The target was the DNA polymerase III epsilon subunit from the Terrabacteria group, possibly a single domain of it.

Target sequence: MTLSAGIAPGRRGGTGVIEQQVDAAWWRAVSWAREVCADPTAVYLDTETTGLGGDAEVVDIALVSADGRVLLDTLVRPQGPIPAAASRIHGIVAEDVRWAPGWDEVHAELCALLHGRAVVVYNADYDRRIVSQCCQRHRLADVAARWHCAMRQYAVFRGEGAGRRGHRWHRLEHAAVSFGAAPGGHRALGDALSCRAVVLGMAAAEA

Starting nanobody, numbered sequentially: DVQLQASGGGSVQAGGSLRLSCVASQNINTFKAMGWYRQVPGSQRERVALIAGDRLFYAGSVEGRFTISRDNAKNSIYLQMNNLKPEDSAVYYCRALNGDSYWGQGTQVTVSS

Folding the sequences together gives this model.
């Protein structure tokens, strides 16, 4: 599928140029972003983890408020090891987390910050699952939050088809750069800030 | 809107004690967590102690020496700091959490050898 629906005003075709289409789906993504930006209690979250599987644990977590203040930025000491493959991605090794708080302590602070709030994550299903796994591992209640996925919304905003799978997903660094923001780093705070920049960029978009 | 007033800092010799106080402008029962943090120049704020419901948490560096407590009738939390060491020298901040994060002004603690 090429991009479906209407063509954005001012589009000029050229070989290899990505075309932005302003259609109903694009307006849904923009409207979502504007609603998030209008909610002063919304927060942006990112994590770094020991892996992708069912035993993965959080090793870094950050929260950024709607107006860009850092609410939480902490390393987390996992119960299990940090595999070299994970460390190559985020740069966090066992020595870095040796004196970090455990999940039970971070959970108490996180629940105090997230209760009843919209939480925006770039690829929310992943982070939500790993947070839930940490809660289950420590026999703690799951965190109470309304999870939103900026990655899915940005995919809709870009409108690039992926066949029967809907819209093409885009990496956070590419999404952030598309709005002129710095790409994130390898740590949760940088990525939470990049996620916020993506949502702000979508909210500011005009046809 | 929420105001926190921290006090009780000062100078003391190593081995001494200090008690920090933080008074809130509203009923502290409305906060999900309250705590004490500290910061030395050039470093990020470090959590020292946290009360969340009936659970208490301490940084490893202060466990056994510091005690956080709460007095709901006075809308206050306290940090009793015993056996102080020069490395405890910092600006100490109280914090309250209830969806948002509120900070008190800092109070300086200086421990001389």
């Amino acid at each position: 599928m090429t991009l479906s629906a209407g063509i954005a005003p001012g589009r000029r075709g050229g070989t290899g140029v990505i075309e932005q289409q302003v259609d109903a789906a694009w307006w849904r993504a923009v409207s979502w972003a504007r609603e998030v930006c209008a909610d002063p209690t919304a927060v942006y979250l990112d994590t770094e983890t020991t892996g992708l599987g069912g035993d993965a644990e959080v090793v870094d977590i950050a929260l950024v408020s709607a107006d860009g203040r850092v609410l939480l930025d902490t390393l987390v000491r996992p119960q299990g090891p940090i595999p070299a493959a994970a460390s190559r991605i985020h740069g966090i090794v066992a020595e870095d987390v040796r004196w970090a708080p455990g999940w039970d302590e971070v959970h108490a602070e996180l629940c105090a910050l997230l209760h009843g709030r919209a939480v925006v994550v770039y690829n929310a299903d992943y982070d939500r699952r790993i947070v839930s796994q940490c809660c289950q591992r420590h026999r703690l209640a799951d965190v109470a939050a309304r999870w939103h996925c900026a990655m899915r919304q940005y995919a809709v905003f870009r409108g690039e088809g992926a066949g029967r799978r809907g819209h093409r997903w885009h990496r956070l660094e590419h999404a952030a750069v598309s709005f002129g923001a710095a790409p994130g780093g390898h740590r949760a705070l940088g990525d939470a800030l990049s996620c916020r920049a993506v949502v702000l960029g979508m909210a500011a978009a005009e046809a | 809107d929420v105001q926190l007033q921290a006090s009780g800092g000062g100078s003391v010799q190593a081995g001494g004690s200090l008690r920090l106080s933080c008074v809130a402008s509203q009923n502290i029962n409305t906060f999900k967590a309250m705590g004490w943090y500290r910061q030395v120049p050039g470093s990020q704020r470090e959590r020292v102690a946290l009360i969340a419901g009936d659970r208490l948490f301490y940084a490893g560096s202060v466990e056994g020496r510091f005690t956080i407590s709460r007095d709901n009738a006075k809308n206050s939390i306290y940090l009793q700091m015993n056996n102080l060491k020069p490395e405890d020298s910092a600006v100490y901040y109280c914090r309250a959490l209830n969806g948002d994060s509120y900070w008190g002004q800092g109070t300086q603690v200086t421990v001389s050898s």

Every structure and binding outcome here was predicted by computation, and nothing was measured.

Due to binder substitutions phenylalanine 57 to tryptophan and tyrosine 58 to asparagine, the predicted interaction was severely undermined. In CDR2, Phe57 had rested against the target's helical Asp104, Glu105 and Ala108, while Tyr58 only grazed Glu105. The variant could not be placed reliably. The larger ring may not have fitted, but neither change was tested alone. The starting design remained the template.

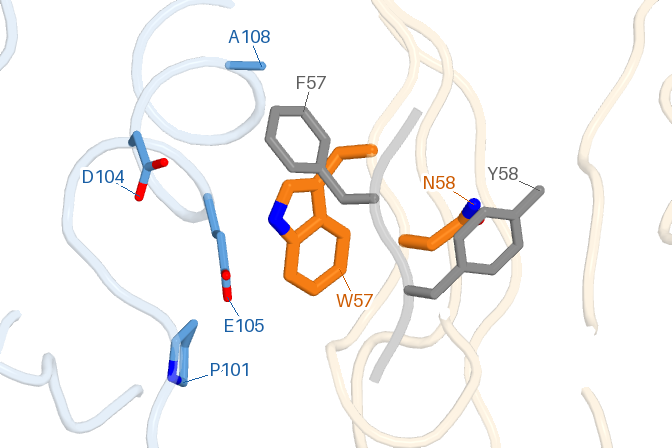
Phenylalanine 57 to tryptophan and tyrosine 58 to asparagine near target Pro101, Asp104, Glu105 and Ala108, with old side chains gray, new ones orange and target residues blue. Dashes in these pictures mark polar contacts in a single prediction; the text counts only contacts that most of the models share.

Introducing arginine 95 to tyrosine and glycine 99 to glutamate into CDR3 sharply decreased predicted affinity. Arg95 had formed a salt bridge with target Glu109 and a hydrogen bond to the backbone of target Leu71. Gly99 had hydrogen-bonded through its backbone to target Ala112 and Arg117. No dependable pose emerged, and either substitution could have been responsible.

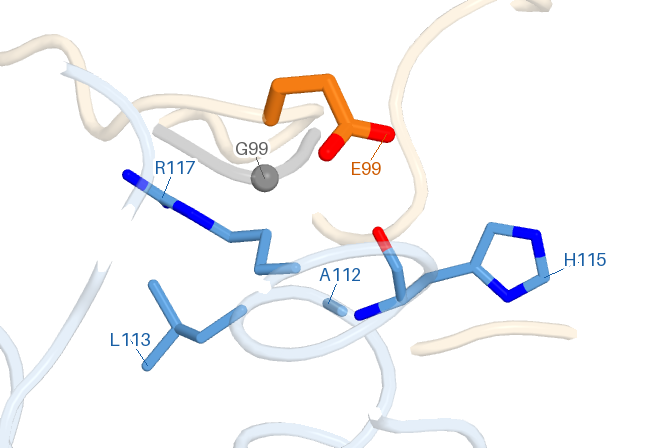
Glycine 99 to glutamate, overlaid on the template's pose, near target Ala112, Leu113, His115 and Arg117.

A quick pass on alanine 52 to serine in CDR2 suggested that it hurt predicted binding. Ala52 had only brushed target Ala108, and that faint contact did not explain why the variant's placement became uncertain.

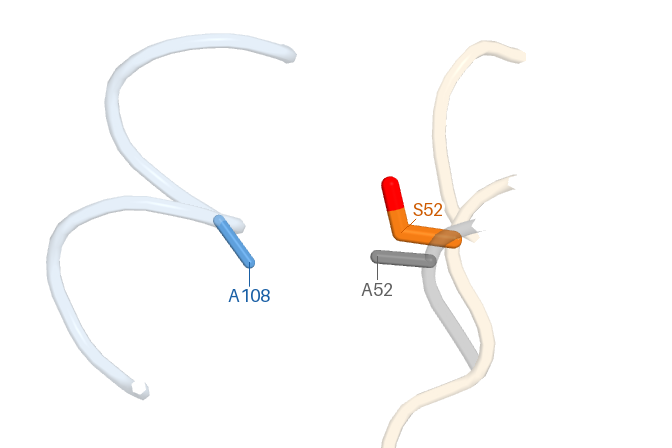
Alanine 52 to serine near target Ala108.

Leucine 56 to proline in CDR2 appeared to impair modelled binding badly, leaving no credible pose. Leu56 had no consistent contact with the target. Proline restricts the backbone and lacks an amide hydrogen, so it may have distorted the stretch carrying binder Phe57.

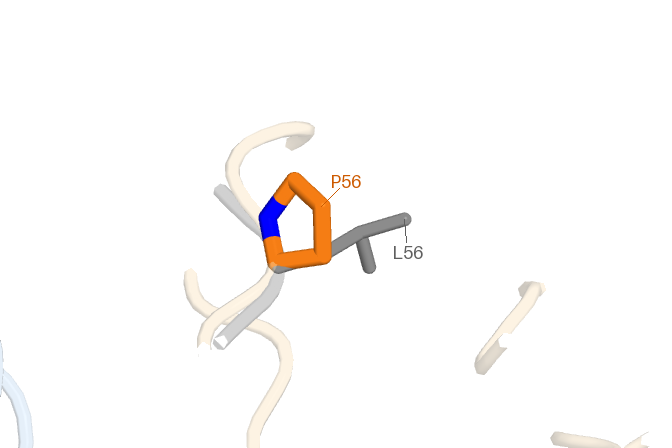
Leucine 56 to proline, with no target residue close enough to draw.

With lysine 32 to asparagine in CDR1 and asparagine 98 to glycine in CDR3, predicted affinity decreased. Lys32 had lain against target Ala112 and His115, and Asn98 had skimmed Ala112. Both side chains became shorter near the end of the target helix, but without a reliable pose their effects could not be separated.

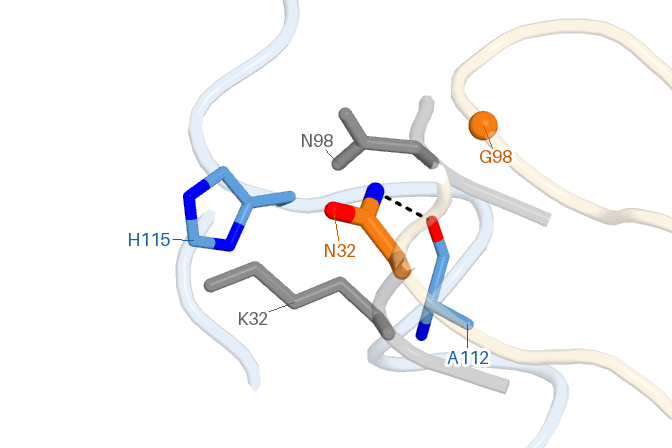
Lysine 32 to asparagine and asparagine 98 to glycine near target Ala112 and His115.

Due to arginine 55 to histidine in CDR2 and glycine 99 to valine in CDR3, the modelled interaction was greatly weakened. Arg55 had lightly touched target Asp104, His107 and Leu140. Valine added a branched side chain where the binder's backbone had bonded to target Ala112 and Arg117. Either change might have accounted for the unsettled pose.

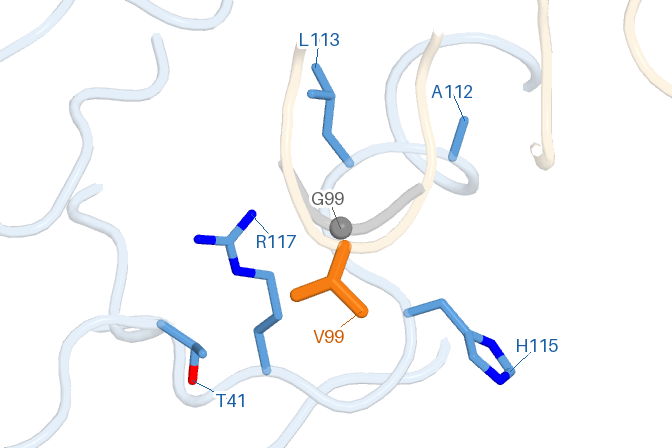
Glycine 99 to valine, overlaid on the template's pose, near target Thr41, Ala112, Leu113, His115 and Arg117.

Introducing leucine 97 to isoleucine and serine 101 to asparagine into CDR3 increased predicted affinity. Ile97 kept leucine's hydrophobic contact with target Ala112 and Leu113. Ser101 had merely grazed target Arg69, Leu71 and Leu113, whereas the longer Asn101 settled against Leu71. A closer fit may have outweighed the loss of the salt bridge between binder Asp100 and target Arg69, though neither substitution could be credited alone. This variant became the template.

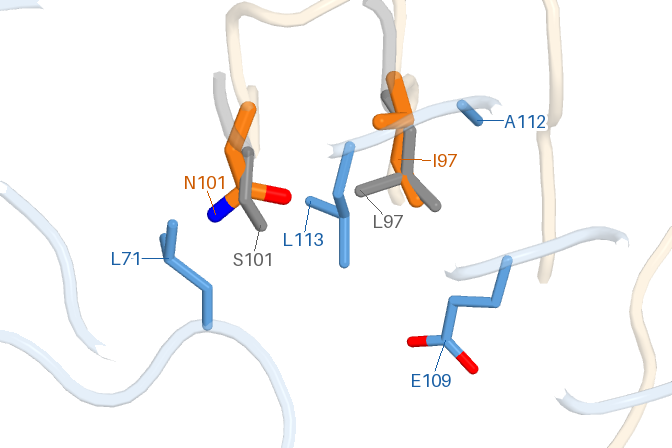
Leucine 97 to isoleucine and serine 101 to asparagine near target Leu71, Glu109, Ala112 and Leu113.

A quick pass on alanine 52 to serine with leucine 56 to proline indicated much poorer predicted binding. The original binder residues had offered only Ala52's light touch on target Ala108, so the lack of a trustworthy pose perhaps reflected a change in the shape of CDR2.

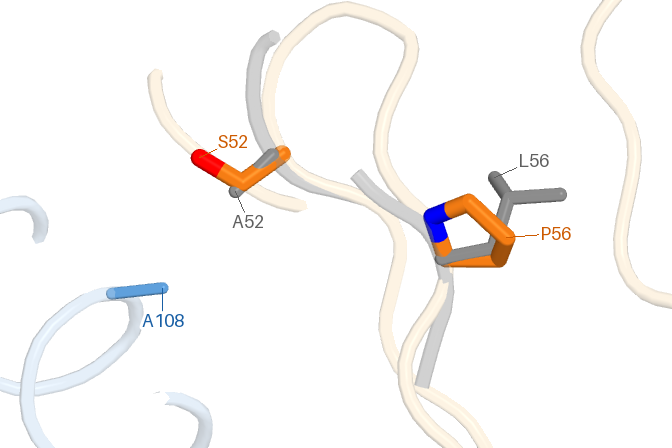
Alanine 52 to serine and leucine 56 to proline near target Ala108.

Glycine 99 to lysine appeared to impair predicted binding severely, and the binder could not be positioned with confidence. This step isolated the CDR3 residue whose backbone had bonded to target Ala112 and Arg117. That close approach probably required glycine's small size or its freedom to adopt unusual backbone angles.

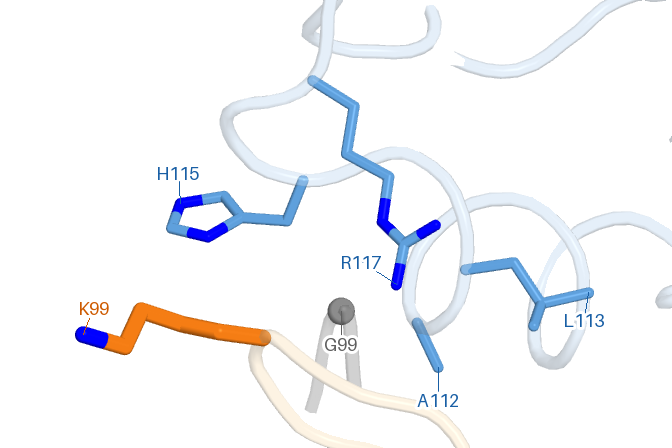
Glycine 99 to lysine near target Ala112, Leu113, His115 and Arg117.

With leucine 50 to isoleucine in CDR2 and arginine 95 to phenylalanine in CDR3, expected affinity fell steeply. Both original residues had met target Glu109, Leu50 by packing and Arg95 through a salt bridge. Phenylalanine cannot pair with a carboxylate as arginine does, a plausible reason for the uncertain pose, although Ile50 may have contributed.

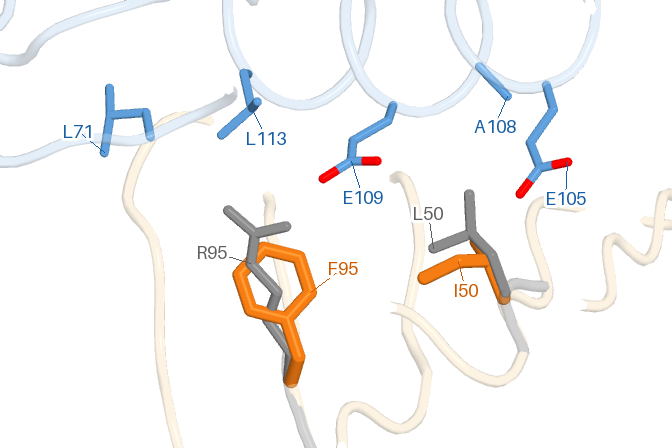
Arginine 95 to phenylalanine and leucine 50 to isoleucine, overlaid on the template's pose, near target Leu71, Glu105, Ala108, Glu109 and Leu113.

Due to leucine 56 to proline, now made alone on the current template, the predicted interaction was heavily undermined. No convincing pose formed. With no steady target contact to lose at this binder position, backbone distortion remained the likely cause.

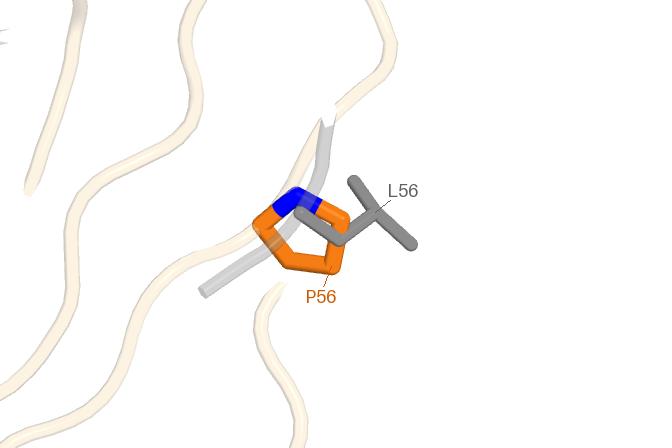
Leucine 56 to proline, shown without target residues because none lay close enough.

Introducing glycine 99 to glutamate by itself greatly decreased predicted affinity and left the pose unresolved. An acid might have complemented target Arg117, yet it fared poorly, as lysine had. This pointed to space or backbone geometry, rather than charge, as the constraint beside target Ala112.

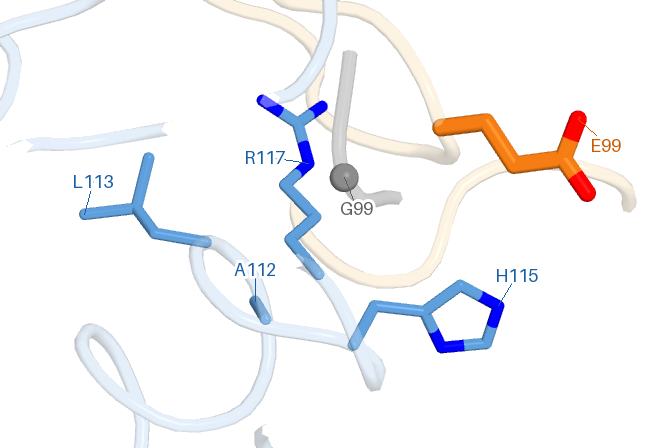
Glycine 99 to glutamate near target Ala112, Leu113, His115 and Arg117.

A quick pass on arginine 55 to isoleucine suggested serious harm to predicted binding. In this template, binder Arg55 had formed a salt bridge with target Asp104. Isoleucine is shorter and nonpolar, so the loss of a dependable pose probably reflected a missing polar anchor at that end of the helix.

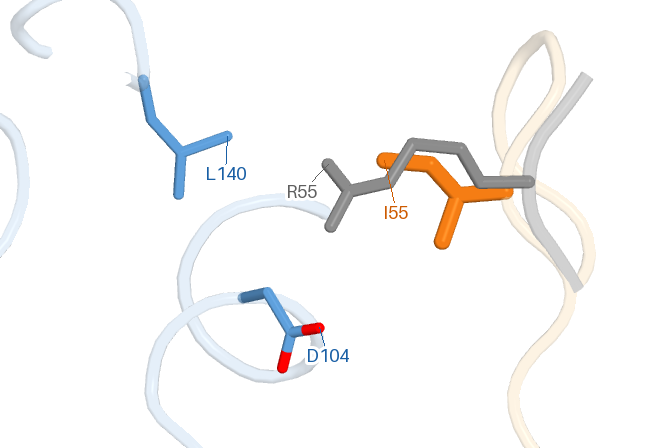
Arginine 55 to isoleucine, overlaid on the template's pose, near target Asp104 and Leu140.

Lysine 32 to arginine in CDR1 appeared to improve predicted binding greatly. Arg32 lay against target Ala112 and His115 just as lysine had, so its own contacts did not explain the gain. Elsewhere, binder Arg47 gained a hydrogen bond to the backbone of target Trp99 and packing against Pro101. Binder Asp100 switched its salt bridge from target Arg117 to Arg69. Binder Leu50 lost its contact with target Glu109, and binder Arg95 its bond to target Leu71. The nanobody may have seated itself a little differently, and this variant became the template.

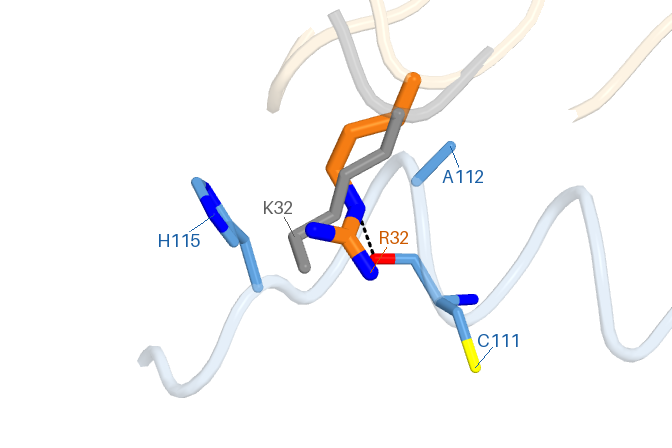
Lysine 32 to arginine near target Cys111, Ala112 and His115.

With arginine 32 to glycine and alanine 52 to serine, predicted affinity increased. Gly32 gave up arginine's packing and only brushed target Ala112, while Ser52 kept a faint contact with target Ala108. Binder Leu50 and Ile97 both came to rest against target Glu109, suggesting a snugger fit on the helix. Ser52 alone had been unfavorable in the starting design, so its effect may have depended on its surroundings, or Gly32 may have compensated. Both were carried forward in the new template.

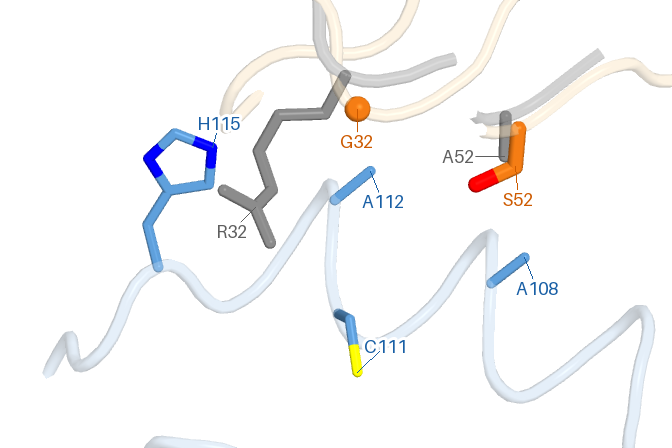
Arginine 32 to glycine and alanine 52 to serine near target Ala108, Cys111, Ala112 and His115.

After asparagine 98 to aspartate in CDR3, the predicted interaction was essentially undisturbed. Both side chains hydrogen-bonded to target His115, consistent with their similar shape and ability to accept such a bond. The template kept Asn98.

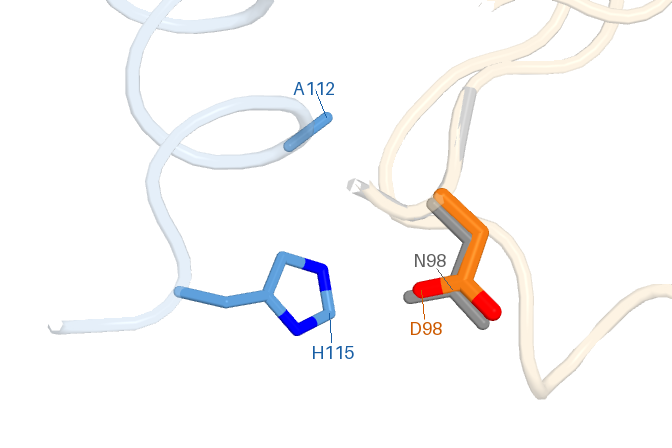
Asparagine 98 to aspartate near target Ala112 and His115.

Introducing arginine 95 to glycine into the binder decreased its predicted affinity. The salt bridge to target Glu109 disappeared, and glycine made no lasting contact. Binder Arg47 also lost its hold on target Trp99 and Pro101. Together with the aromatic replacements, this suggested that Glu109 favored a positive partner here.

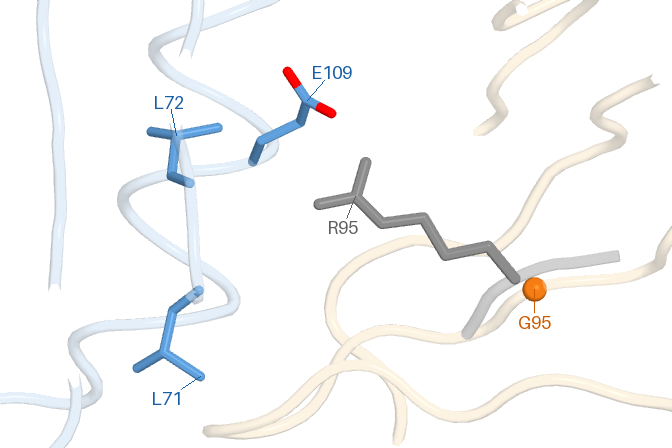
Arginine 95 to glycine near target Leu71, Leu72 and Glu109.

A quick pass on glycine 32 to phenylalanine and alanine 33 to leucine in CDR1 indicated far weaker predicted binding. Where the small residues had only grazed target Ala112, Phe32 pressed against Ala112 and His115, and Leu33 against Ala108 and Glu109. Binder Arg95 and Asn101 gained contacts with target Leu71, and binder Asp100 with target Arg117. However, binder Arg47, Ile97 and Asn98 lost their links to target Trp99, Glu109 and His115, respectively. The combined bulk may have shifted the binder from a better position, and the template was retained.

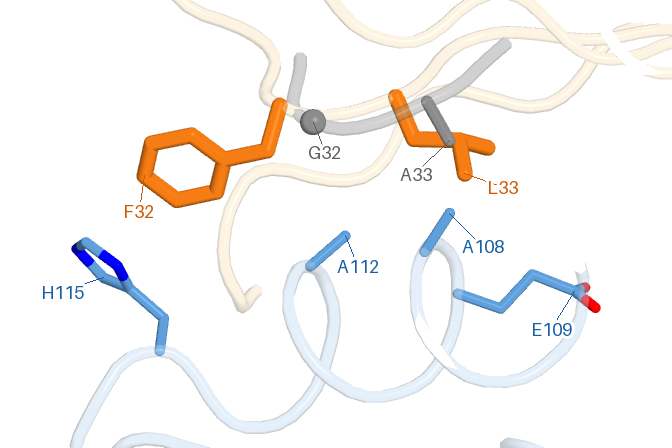
Alanine 33 to leucine and glycine 32 to phenylalanine near target Ala108, Glu109, Ala112 and His115.

The best design carried Gly32, Ser52, Ile97 and Asn101. It was predicted to bind far better than the starting nanobody, with a confidently modelled interface.

Final sequence: DVQLQASGGGSVQAGGSLRLSCVASQNINTFGAMGWYRQVPGSQRERVALISGDRLFYAGSVEGRFTISRDNAKNSIYLQMNNLKPEDSAVYYCRAINGDNYWGQGTQVTVSS

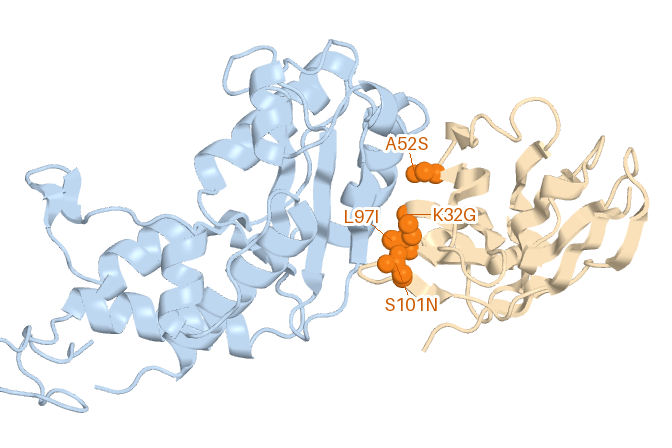
The final complex, with the target pale blue, the binder pale orange and side chains that differ from the start as orange spheres.

The predictions favored a binder that met the acidic part of the target helix with cationic and hydrogen-bonding side chains. Binder Arg95 and framework Tyr37 engaged target Glu109, framework Arg47 paired with target Glu105, and binder Arg55 bonded to the backbone of target Asp104. Binder Leu50 and Phe57 packed along the same stretch, while aliphatic Ile97 covered target Ala112 and Leu113.

In the rest of CDR3, the models preferred asparagine or aspartate at 98 for target His115, and glycine at 99 for backbone bonds to target Ala112 and Arg117. Binder Asp100 supplied an acid for target Arg69, and binder Asn101 a hydrogen bond to the backbone of target Leu71. Binder position 32 did well as arginine, or as glycine alongside Ser52. The predictions disfavored every side chain tried at binder position 99, proline at 56, replacing the arginines at 55 or 95, and bulky hydrophobic residues at 32 and 33 together, even though these added contacts.